Designing a minibinder against NHP2-like protein 1

The binder covers a surface of NHP2-like protein 1, from Andropogoneae, that is built around one helix. This helix displays exposed leucines beside acidic side chains, and stretches near both ends of the target chain complete the patch. The binder, a 93-residue miniprotein, meets it mainly through its third and fourth helices. All structures here are models, and each effect on binding is a computational judgment of the modelled interface, not a measurement.

Target sequence: MESVVNPKAYPLADAQLTMGILDIIQQAANYKQLKKGANEATKTLNRGISEFVVMAADTEPLEILLHLPLLAEDKNVPYVFVPSKQALGRACGVTRPVIACSVTSNEGSQLKLQIQGLKDSIEKLLI

Starting binder: NKAIKKIEKFFKKIRKRFIKYLKTKKEKYAKEIVKEIKALIKEFKSEDVKSPLIKLLLKFLARFIKTRKPRNKKRSLIVFERRKKLAIIILSQ

Every change is made in the binder, and each mutant is built on and compared with the best design so far, initially the starting binder.

Problem: What does R82V, in helix 4, do to binding?

Solution: It is predicted to weaken binding greatly. R82 lies against target Y10, E73 and L126, forms a salt bridge with E73 and hydrogen-bonds to the L126 backbone. Valine is too short for that reach and cannot make either polar bond. The mutant has no reliable modelled position on the target, and R82 stays.

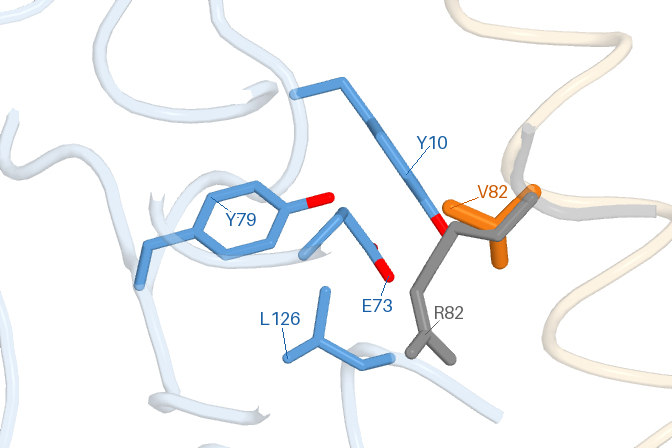
R82V laid onto the earlier design's pose near target Y10, E73, Y79 and L126, with the old side chain gray, the new one orange and target residues blue. Only one of the repeated predictions is pictured each time, with dashes for its possible hydrogen bonds; the text goes by what most predictions agree on, which may be fewer bonds.

Problem: How does R82K, which keeps the positive charge, fare?

Solution: Predicted binding is sharply reduced, and the binder cannot be placed with confidence. Charge alone seems insufficient. Arginine's broad guanidinium group can engage target E73 and the L126 backbone together, which lysine's single amino group probably cannot match.

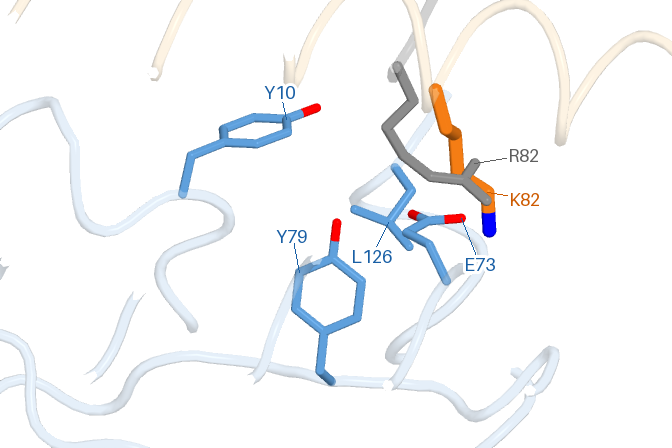
R82K with target Y10, E73, Y79 and L126.

Problem: What follows from combining F60N in helix 3 with R82M in helix 4?

Solution: The pair is predicted to destabilize the complex severely. F60 covered target L70, L71 and D74, and asparagine is smaller and polar, while methionine lacks the charge of R82. No dependable binding geometry emerges, and this mutant cannot apportion the loss between its changes.

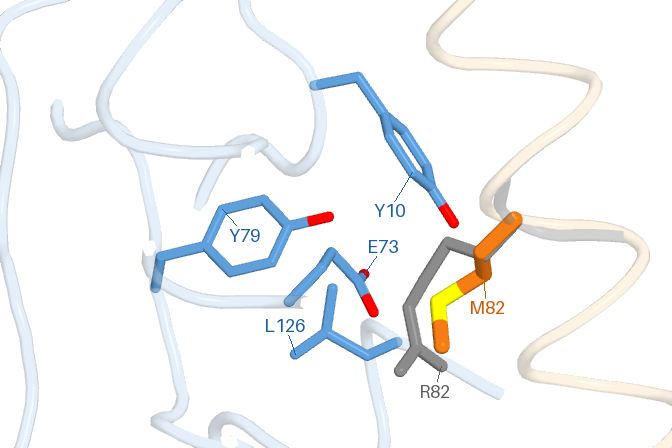
R82M from the double mutant, laid onto the earlier design's pose, with target Y10, E73, Y79 and L126.

Problem: What happens with R82M alone?

Solution: The predicted effect is strongly negative, again with no trustworthy placement. This change could thus account for the previous loss, leaving F60N unjudged. Methionine is long but cannot replace the bonds to target E73 and L126. Taken with valine and lysine, it suggests that the site needs arginine's reach, charge and hydrogen bonding together.

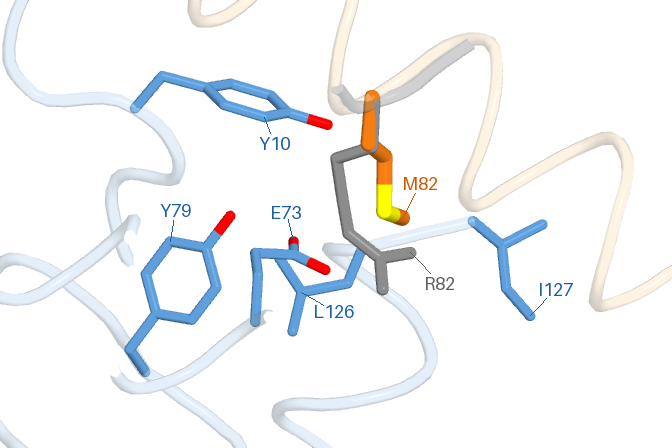
R82M laid onto the earlier design's pose, with target Y10, E73, Y79, L126 and I127.

Problem: How does the complex respond to R63L in helix 3?

Solution: The change is predicted to destabilize it greatly. Binder R63 forms a salt bridge with target D74, which leucine cannot do. The modelled arrangement becomes uncertain, suggesting that this charge pair helps hold helix 3 in place.

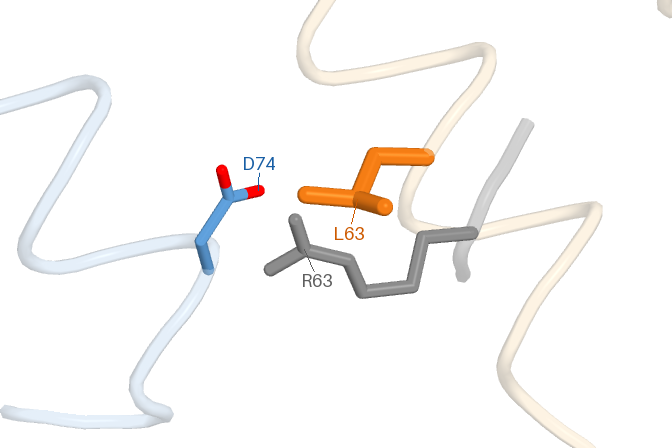
R63L with target D74.

Problem: What is the effect of V49L and F60V together, both in helix 3?

Solution: Predicted binding is improved, and this mutant becomes the best design so far. Neither residue at 49 touches the target consistently. At 60, valine keeps the contact with target D74 but gives up those phenylalanine made with L70 and L71. A compact side chain may let the helices sit together more comfortably, though this mutant alone cannot credit either change.

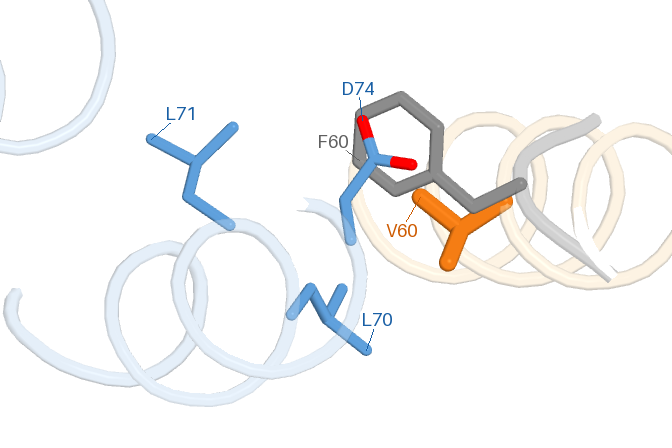
F60V with target L70, L71 and D74.

Problem: What does L57A, in helix 3, do?

Solution: It is predicted to weaken binding. Both leucine and alanine touch target L70, but a methyl group presumably buries less of that hydrophobic side chain. L57 is retained.

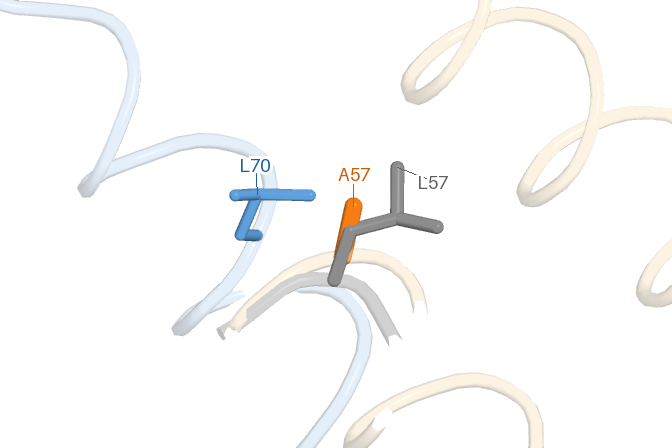
L57A with target L70.

Problem: How does R83L, in helix 4, affect the complex?

Solution: The change is predicted to stabilize the complex and is carried forward. R83 formed a salt bridge with target E73, whereas leucine simply rests against that residue. With binder R82 also available to pair with E73, a further positive charge may be unnecessary, and leucine can cover the glutamate's nonpolar stem while suiting the helix.

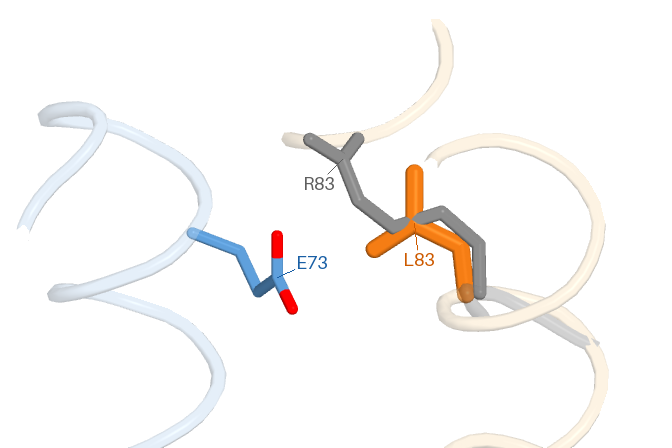
R83L with target E73.

Problem: What comes of V60A in helix 3?

Solution: Predicted binding is greatly reduced, so V60 stays. Alanine still touches target D74, and a salt bridge even appears between binder R75 and target E123. The contacts do not readily explain the loss, though alanine may leave too much space unfilled.

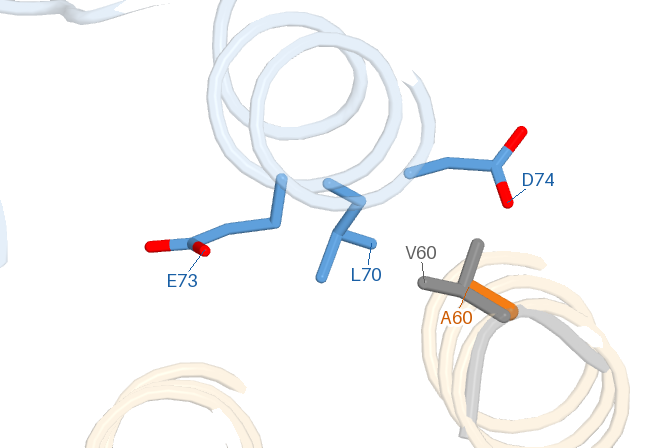
V60A with target L70, E73 and D74.

Problem: What does an aromatic ring do in helix 3, with L56F?

Solution: Predicted binding is essentially unchanged. Leucine contacts target H67 and L70, while phenylalanine contacts L70 and L71. Trading one neighbor for another appears to be an even exchange, and the best design so far keeps L56.

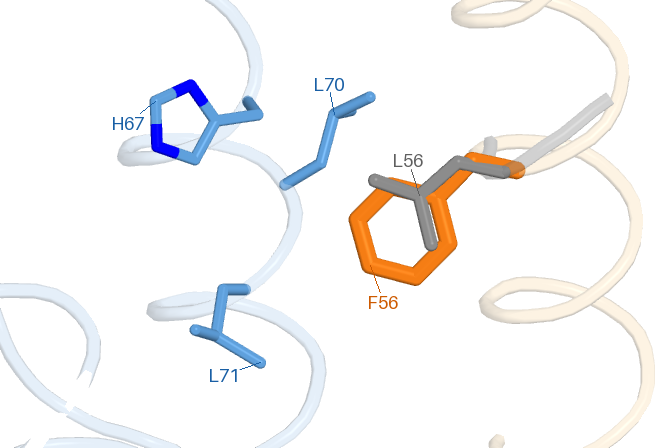
L56F with target H67, L70 and L71.

Problem: How does R63I fare in the best design so far?

Solution: The predicted effect is strongly negative. Arginine both lies against target D74 and pairs with its charge, whereas isoleucine only grazes it. As with leucine earlier, a shorter hydrophobic side chain seems a poor substitute for this salt bridge.

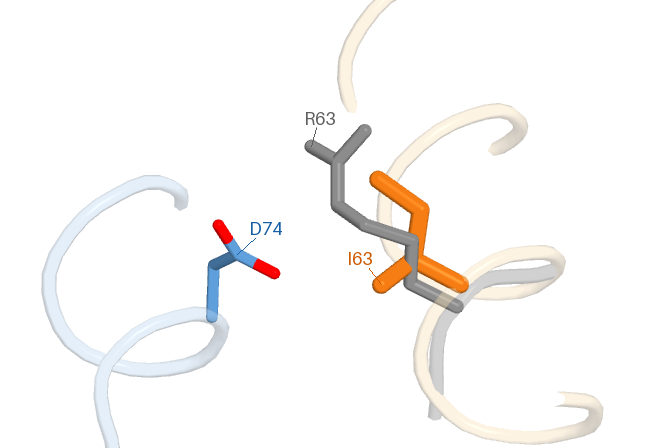
R63I with target D74.

Problem: What is the outcome of V60Y?

Solution: It is predicted to weaken binding substantially. Tyrosine extends beyond valine's contact with target D74 to reach L70 and L71, but binder R82 loses its contact with target Y10. The ring may be nudging the binder out of position, so touching more of the target locally need not help.

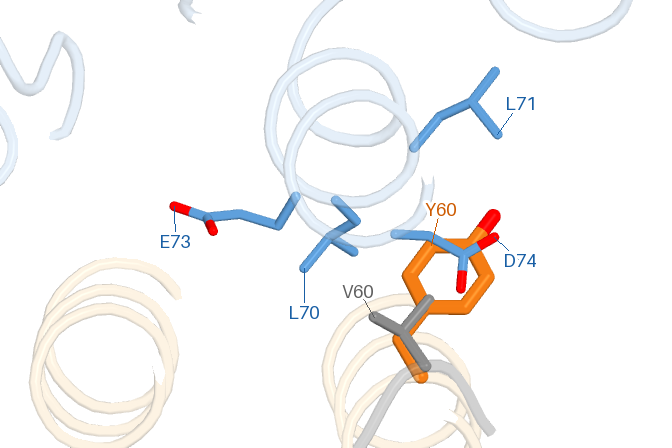
V60Y with target L70, L71, E73 and D74.

Problem: What happens when V60F restores the starting residue?

Solution: The reversal is predicted to destabilize the complex markedly. Where valine sat against target D74, phenylalanine yields no convincing model of the interface. The starting binder did accommodate this ring, so context appears to matter. With L49 and L83 present, valine is clearly favored, which supports a role for F60V in the earlier gain.

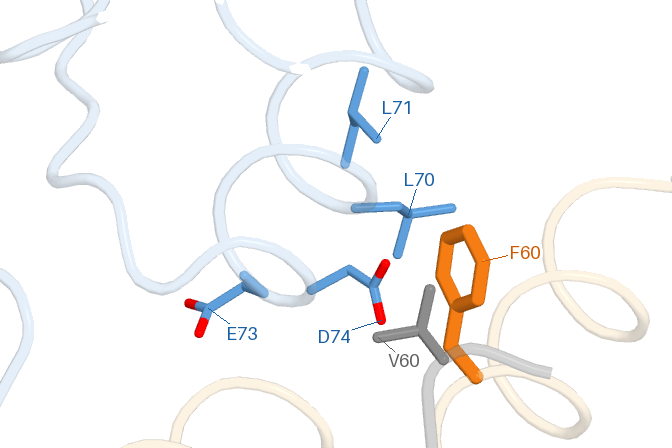
V60F with target L70, L71, E73 and D74.

Problem: What results from V60K in helix 3 together with I90V in helix 4?

Solution: Predicted binding is heavily reduced, and the binder's placement is unresolved. Lysine might in principle pair with target D74, but it is much longer than valine. Shortening I90 may also remove some cover from target L70. Either change, or both, could be responsible.

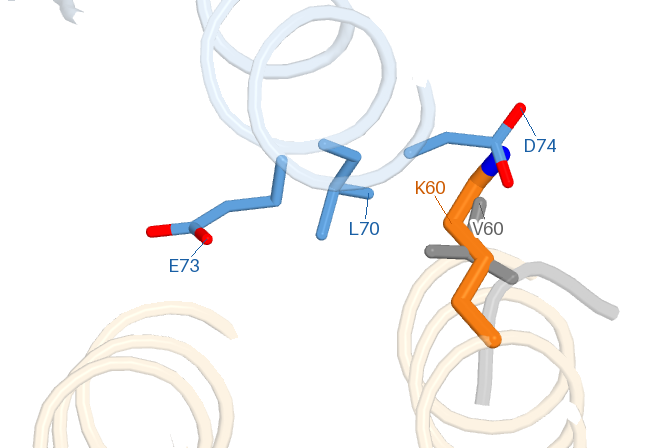
V60K with target L70, E73 and D74.

Problem: What does I78Y, in helix 4, do to binding?

Solution: The predicted effect is about neutral. Tyrosine touches I127, the target's terminal residue, as isoleucine did, while contacts lapse between binder L86 and target E73 and between binder I89 and target Y10. This edge of the site seems to have room for a ring without rewarding it, and I78 stays.

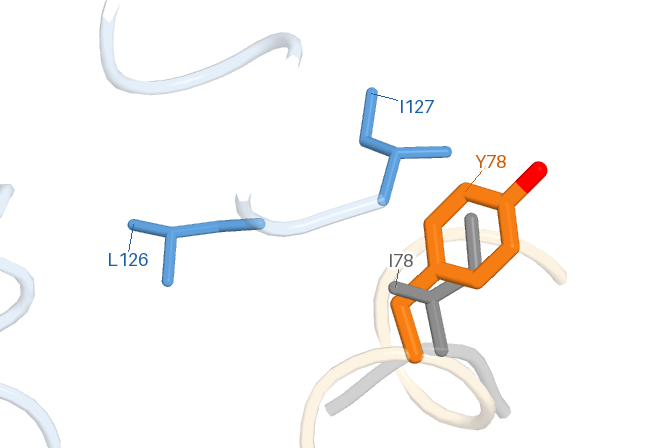
I78Y with target L126 and I127.

Problem: How do V60E in helix 3 and K85E in helix 4 perform together?

Solution: They are predicted to weaken binding greatly, and no credible docking arrangement is found. A glutamate at 60 would bring negative charge close to target D74, and one at 85 replaces a lysine that lay along the ring of target Y10. Repulsion and lost packing are both plausible, but the changes cannot be judged separately.

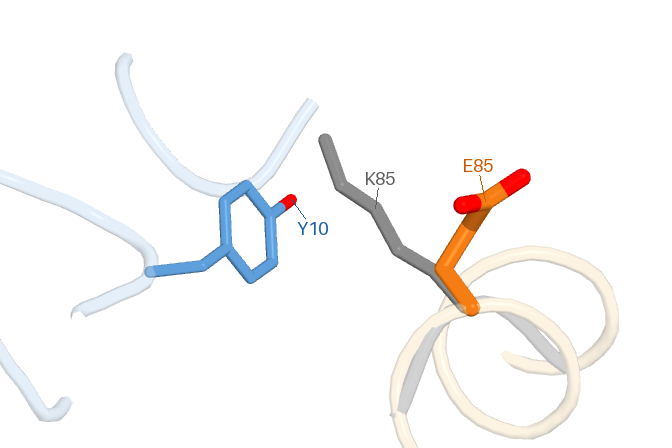
K85E laid onto the earlier design's pose, with target Y10.

Problem: What is the effect of P52K in helix 3?

Solution: The change is predicted to strengthen binding, and it joins the best design so far. Neither proline nor lysine makes lasting contact with the target here. Nearby, binder L49 now touches target E63, and binder K50 approaches target K8, a pairing of like charges unlikely to help. The benefit is probably indirect: removing a rigid proline may let this part of helix 3 settle differently.

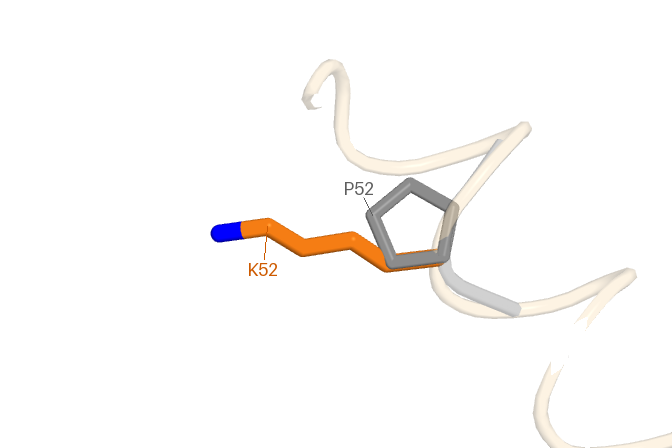
P52K, with no target residue close enough to be drawn.

Problem: What follows from L86A in helix 4?

Solution: Predicted binding is drastically reduced, so L86 is kept. Leucine nestles among target P69, L70 and E73, while alanine only brushes L70. The change probably leaves a cavity in the middle of the interface.

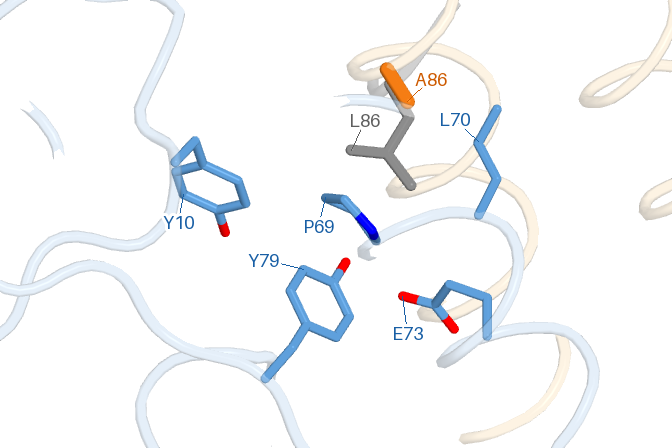
L86A with target Y10, P69, L70, E73 and Y79.

The best design overall carries V49L, P52K, F60V and R83L. Its predicted binding is greatly improved over the starting binder, and its interface is modelled with confidence.

Final binder: NKAIKKIEKFFKKIRKRFIKYLKTKKEKYAKEIVKEIKALIKEFKSEDLKSKLIKLLLKVLARFIKTRKPRNKKRSLIVFERLKKLAIIILSQ

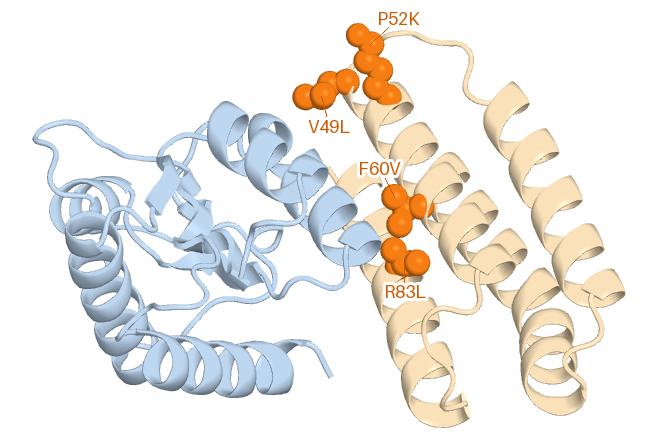
The whole final complex, with the target pale blue, the binder pale orange and side chains that differ from the start as orange spheres.

The predictions favor a binder that covers the target's exposed leucines and meets its acidic residues with well-placed arginines. Binder R82 serves target E73 and the L126 backbone, and binder R63 serves target D74. Around target L70, full-sized hydrophobic side chains are favored, especially L86 and also L57, while position 56 accepts leucine or phenylalanine. Binder L53, I89, I90, K85 and S92 complete the modelled interface, though none was changed on its own.

At binder position 60, the predictions favor compact, branched valine over both alanine and aromatic rings. They prefer leucine to arginine at 83 and lysine to proline at 52, and accept isoleucine or tyrosine at 78. They argue against replacing R63 with a hydrophobic residue, replacing R82 even with lysine, or trimming L57 or L86 to alanine. Charged residues at 60 also fare badly in the predictions, but appear only alongside other changes, so that warning is less certain.